# Fitting an antibody to 6-carboxy-5,6,7,8-tetrahydropterin synthase

Let's begin with a tryptophan. It sits in a helix of our target, bacterial 6-carboxy-5,6,7,8-tetrahydropterin synthase, in a site that mixes charged side chains with a proline and several leucines. Facing it is an antibody Fv. All the structures and binding effects here come from computation rather than measurement.

The target sequence: MEIYKDFSFDSAHFLPHVPEGHKCKNMHGHTYRLRVFVKGERHPHLGWIMDFKELKDIINPLIDQLDHKLINDIKGLENPTAENITVWIWDNIKPLLSNLSKIELYETPTTGVIYNGE

The starting antibody: VH: EVQLLESGGGLVQPGGSLRLSCAASGFTFDDYAMSWVRQAPGKGLEWVSSITGYEDSTYYADSVKGRFTISRDNSKNTLYLQMNSLRAEDTAVYYCARGLGKFRYMNYGFGVWGQGTTVTVSS VL: QAVLTQPASLSASPGASASLTCTLRSGFKVSEYAIYWYQQKPGSPPQYLLRYYSDSSKQQGSGVPSRFSGSKDASANAGILLISGLQSEDEADYYCMIEENGVYVFGGGTKLTVL

H: and L: mark the antibody's heavy and light chains, each numbered sequentially, and target residues carry no prefix.

At the start, L:Tyr53 hydrogen-bonds to that tryptophan, Trp90, while nearby CDR-L2 serines meet Asp91 and Asn92. CDR-H3 lies against Glu54, Ile58 and Leu96, and CDR-H2 reaches His43. We compare each step with the parent, the best design so far.

## Step 1: H:D56G, L:K29R and L:N101D

Together, H:D56G, L:K29R and L:N101D are predicted to destabilize the complex severely. In the parent, H:Asp56 grazes the His43 loop, L:Lys29 has no lasting contact, and the L:Asn101 backbone bonds to Ser98. The variant cannot be placed reliably, and we cannot single out a cause.

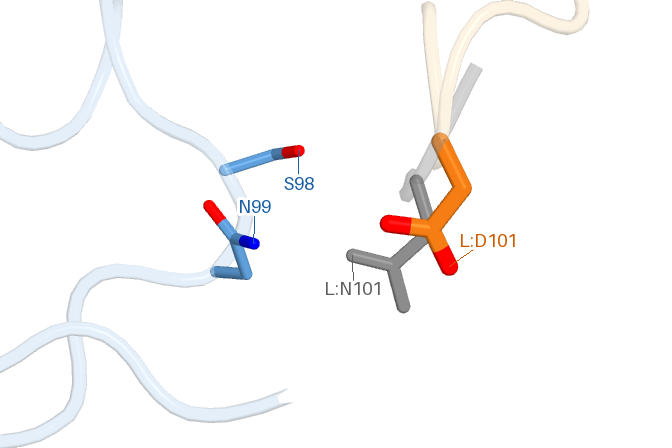
L:N101D is shown with the old side chain gray, the new one orange, and target residues Ser98 and Asn99 blue. Throughout, dashed lines are the polar contacts of just the one model drawn; the discussion ignores those that don't recur across predictions.

## Step 2: H:Y108V

H:Y108V is expected to help, so we carry it forward. The CDR-H3 tyrosine rests against Leu96, which the smaller valine only brushes. Elsewhere, H:Tyr54 loses its hydrogen bond to Asp51 and H:Tyr105 leaves Met50. These losses do not explain the gain.

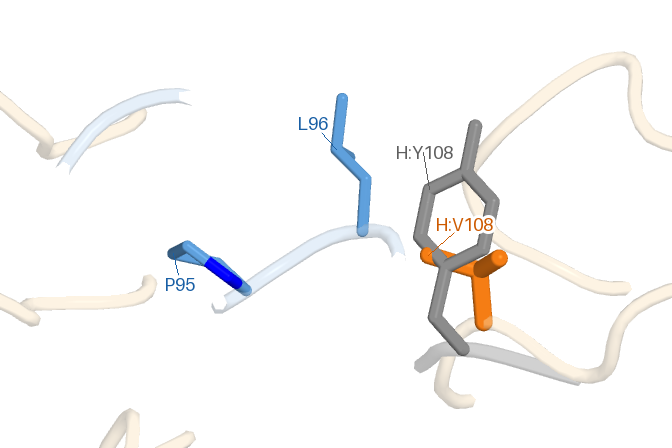
H:Y108V appears beside Pro95 and Leu96.

## Step 3: H:V108I and L:S56K

Pairing H:V108I with L:S56K is predicted to impair binding sharply, and no dependable arrangement emerges. Isoleucine adds bulk near Leu96, while lysine replaces a serine whose backbone bonds to Asn92. Either larger side chain might crowd the interface.

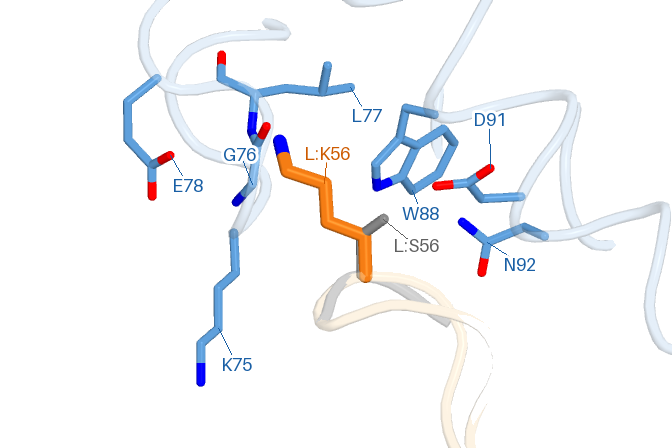
L:S56K is laid onto the parent's pose near Trp88, Asp91 and Asn92.

## Step 4: H:D56H, H:Y105N and L:Y53S

The combination of H:D56H, H:Y105N and L:Y53S is expected to hurt. The parent sets H:Asp56 against His43 and Leu46, H:Tyr105 against Asp51 and Glu54, and L:Tyr53 along the Trp90 helix. The variant sits differently: H:His56 has no steady partner, H:Asn105 bonds to Asp10 and His68, and L:Ser53 bonds to Asp73. Perhaps these polar links cannot replace the lost aromatic packing.

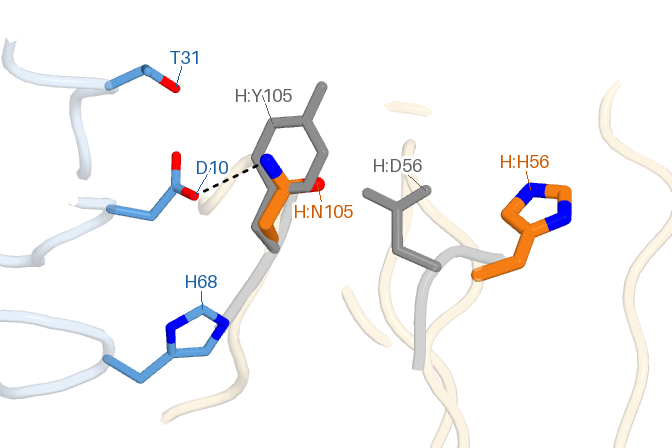
H:Y105N and H:D56H are shown with Asp10, Thr31 and His68, the parent laid onto the new pose.

## Step 5: H:R104E

H:R104E is predicted to destabilize the complex greatly. The arginine lies near Lys53, a like charge, so reversal looks attractive on paper. But Glu54 is also close and might repel a glutamate. That remains an inference, since the variant's placement is uncertain.

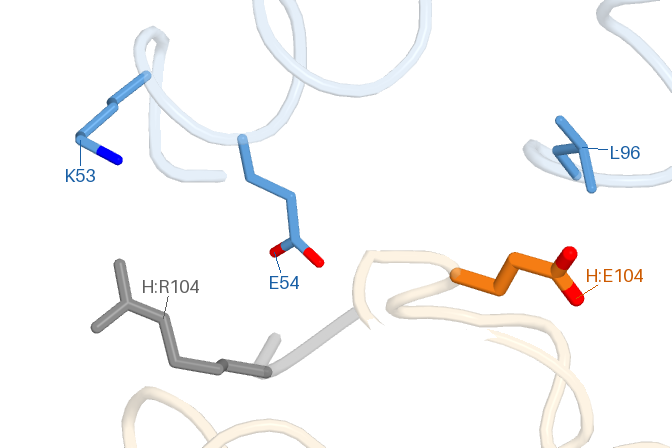
H:R104E is overlaid on the parent's pose beside Lys53, Glu54 and Leu96.

## Step 6: H:D56Y, H:S57T and L:Y53R

Now take H:D56Y, H:S57T and L:Y53R, which are expected to hurt badly. The heavy-chain edits face His43, while arginine replaces the ring lying across Trp90, Asp91, Lys94 and Pro95. Losing that ring is a plausible cause, but we have three edits and no trustworthy structure.

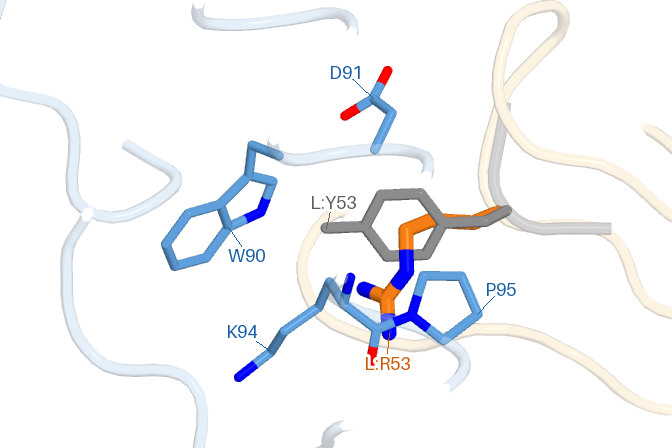
L:Y53R is laid onto the parent's pose among Trp90, Asp91, Lys94 and Pro95.

## Step 7: L:S57R

On its own, L:S57R is predicted to impair binding severely. The serine nestles against Asp91 and Asn92 and bonds to the Asp91 backbone. With arginine, the antibody finds no clear position, which suggests too little room for a long side chain, even beside an acidic residue.

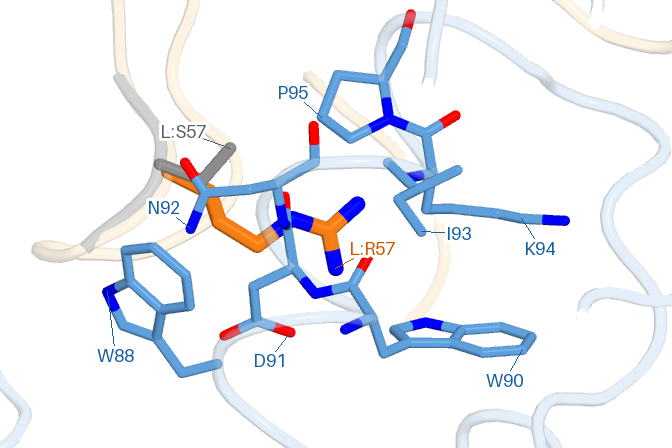
L:S57R is overlaid on the parent's pose near Asp91 and Asn92.

## Step 8: H:Y105D

H:Y105D is expected to hurt a great deal. Tyrosine leans on Asp51 and Glu54, and its backbone bonds to Glu54. Aspartate leaves the binding geometry unresolved. The missing ring probably matters, and a negative charge near two acids may add to the cost.

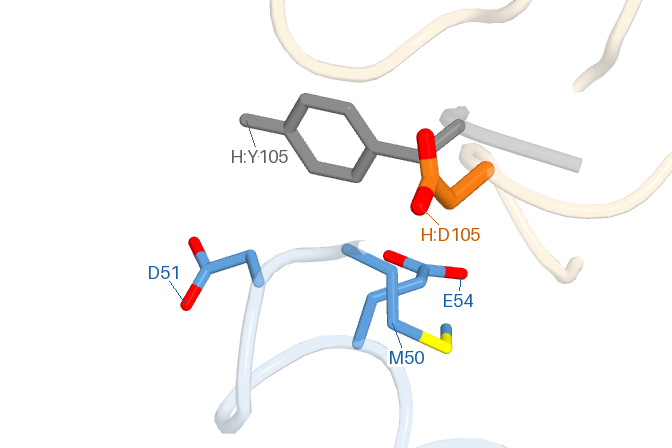
H:Y105D appears with Met50, Asp51 and Glu54.

## Step 9: H:S57T

H:S57T is predicted to leave binding essentially unchanged, so the parent stays. Serine skims His43, and threonine skims both His43 and Leu46. The extra methyl group seems to be tolerated without adding much.

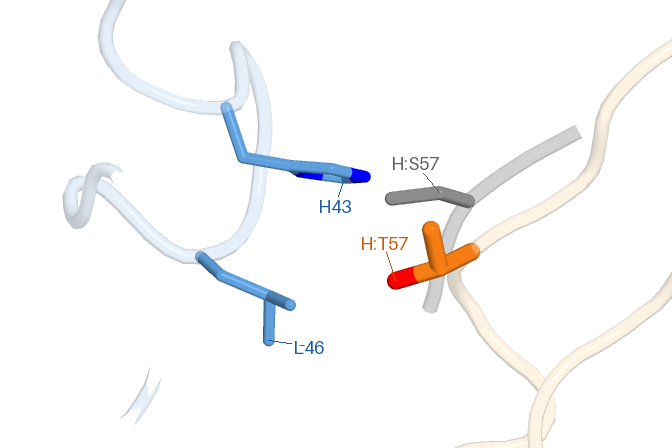
H:S57T is shown beside His43 and Leu46.

## Step 10: L:Y53W

L:Y53W is predicted to destabilize the complex strongly. Tyrosine both bonds to Trp90 and fits against its helix, whereas the tryptophan variant has no convincing placement. Aromatic character alone seems insufficient here, since the indole is larger and lacks the hydroxyl.

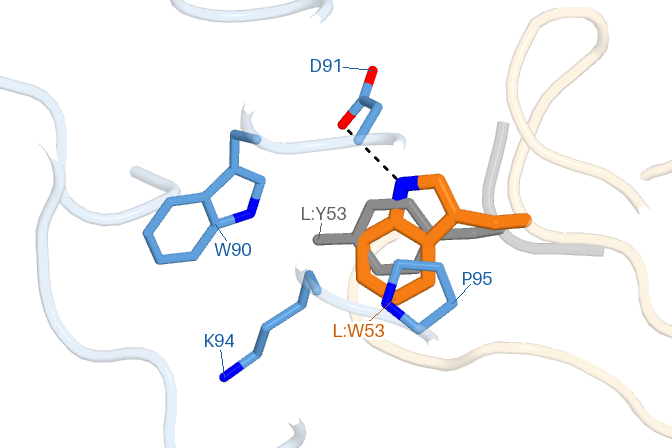
L:Y53W is drawn with Trp90, Asp91, Lys94 and Pro95.

## Step 11: H:T52N, H:D56Y and H:S57N

In CDR-H2, H:T52N, H:D56Y and H:S57N are predicted to improve binding, and all three join the parent. H:Asn52, like the threonine, has no steady contact. H:Tyr56 still meets Leu46 but lacks the aspartate's backbone bond to His43, and H:Asn57 now bonds to that histidine. A ring may suit leucine better than a carboxylate does, though the credit belongs to the set.

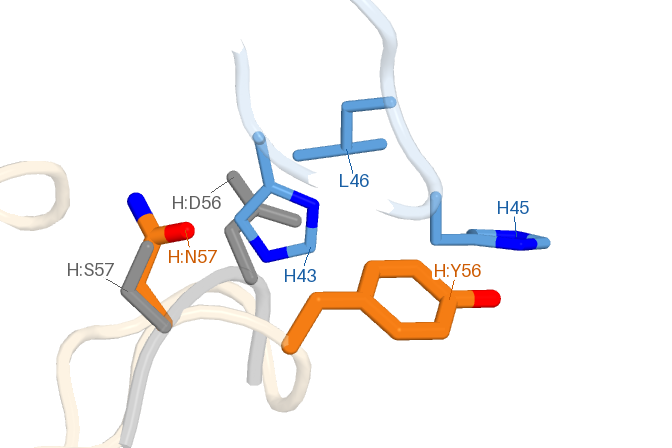
H:D56Y and H:S57N appear beside His43, His45 and Leu46.

## Step 12: H:G101V

H:G101V is expected to make little difference, and we keep the parent. The glycine has no regular partner, while valine meets Ala12, Met27 and His28 with the antibody in a different pose. New contacts, then, need not mean a better design.

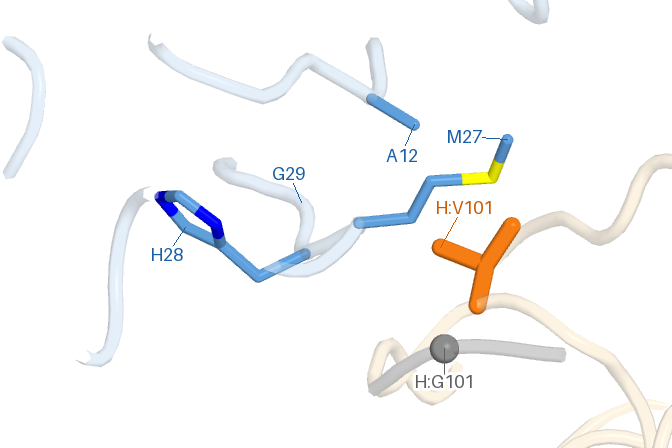
H:G101V is shown with Ala12, Met27 and His28, the parent laid onto the new pose.

## Step 13: H:Y105K and L:E99H

H:Y105K with L:E99H is predicted to impair binding greatly. One edit removes the ring resting on Glu54, and the other replaces the glutamate bonded to Ser98. Although lysine could complement Glu54, no reliable complex emerges, and either loss might be responsible.

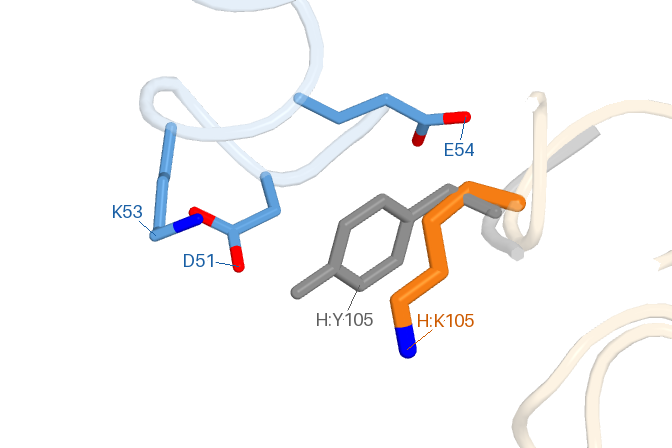
H:Y105K is laid onto the parent's pose near Asp51, Lys53 and Glu54.

## Step 14: H:N57L, H:Y105N and L:Y53W

Combining H:N57L, H:Y105N and L:Y53W is expected to hurt severely. The edits replace partners of His43, Glu54 and Trp90, respectively, and the new contacts cannot be read with confidence. Given step 10, L:Y53W could be enough to account for this.

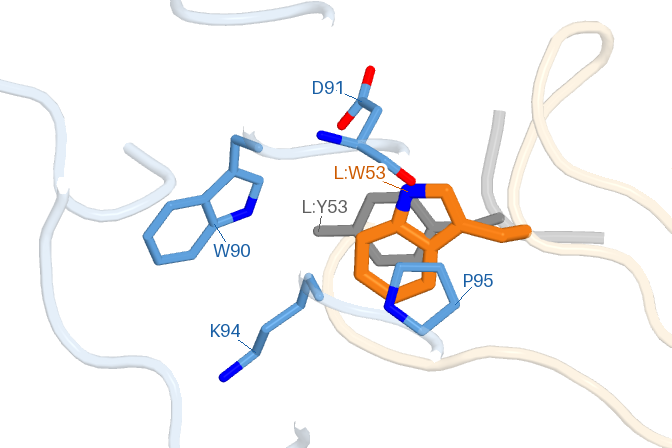
L:Y53W appears among Trp90, Asp91, Lys94 and Pro95.

## Step 15: H:E55G and H:G101V

H:E55G and H:G101V together are predicted to stabilize the complex, and we keep both. Neither H:Glu55 nor its replacement steadily touches the target, and H:Val101 gains only glancing contact with Ile58 and Leu96. Around them, H:Tyr54 gains a bond to Glu54 and H:Phe103 settles against Glu54 and Leu97, while L:Asn101 loses its backbone bond to Ser98. Valine alone is neutral in step 12, so the glycine appears to matter, alone or with it, perhaps by letting the loops adjust.

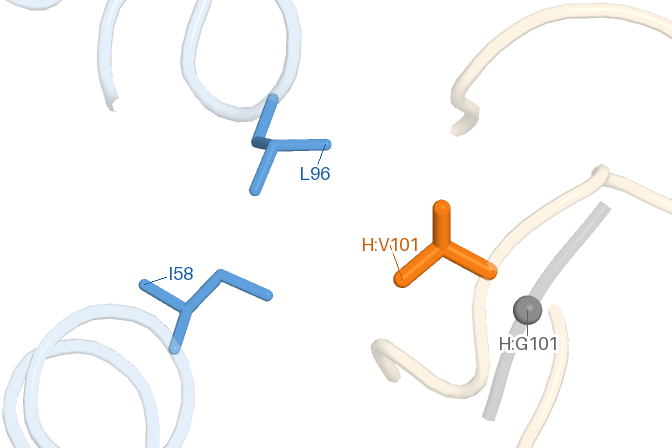
H:G101V is shown beside Ile58 and Leu96.

## What this target wants

The best design carries H:T52N, H:E55G, H:D56Y, H:S57N, H:G101V and H:Y108V. Together they are predicted to improve binding greatly over the start, with a confidently modelled interface.

Its sequence: VH: EVQLLESGGGLVQPGGSLRLSCAASGFTFDDYAMSWVRQAPGKGLEWVSSINGYGYNTYYADSVKGRFTISRDNSKNTLYLQMNSLRAEDTAVYYCARGLVKFRYMNVGFGVWGQGTTVTVSS VL: QAVLTQPASLSASPGASASLTCTLRSGFKVSEYAIYWYQQKPGSPPQYLLRYYSDSSKQQGSGVPSRFSGSKDASANAGILLISGLQSEDEADYYCMIEENGVYVFGGGTKLTVL

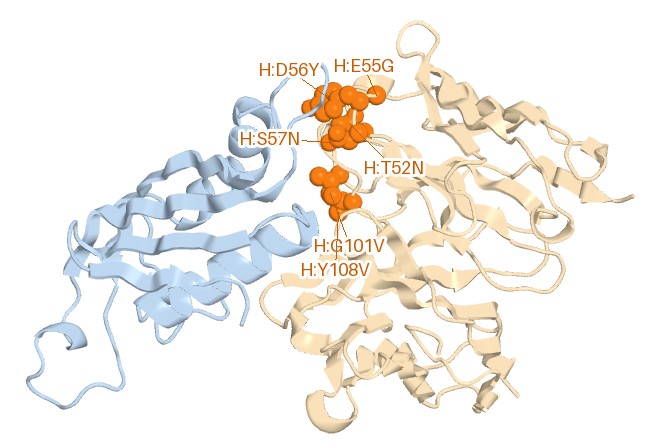
The whole complex is shown with the target pale blue, the antibody pale orange, and side chains that differ from the start as orange spheres.

Along the Trp90 helix, the predictions favor tyrosine at L:53, flanked by small polar residues at L:54, L:56 and L:57 that bond to Asp91 and Asn92. Just beyond, L:Glu99 bonds to Ser98.

Around Glu54, Ile58 and Leu97, they favor an aromatic surface built from H:Tyr54, H:Phe103 and H:Tyr105, with H:Met106 against Leu97 and a compact valine at H:108 beside Leu96. At His43 and Leu46, the preferred CDR-H2 presents H:Tyr56, though its contribution is never isolated.

The predictions argue against acidic residues at H:104 or H:105, tryptophan at L:53 and arginine at L:57. On this target, a nearby opposite charge appears to be a poor reason to replace a side chain that already fits.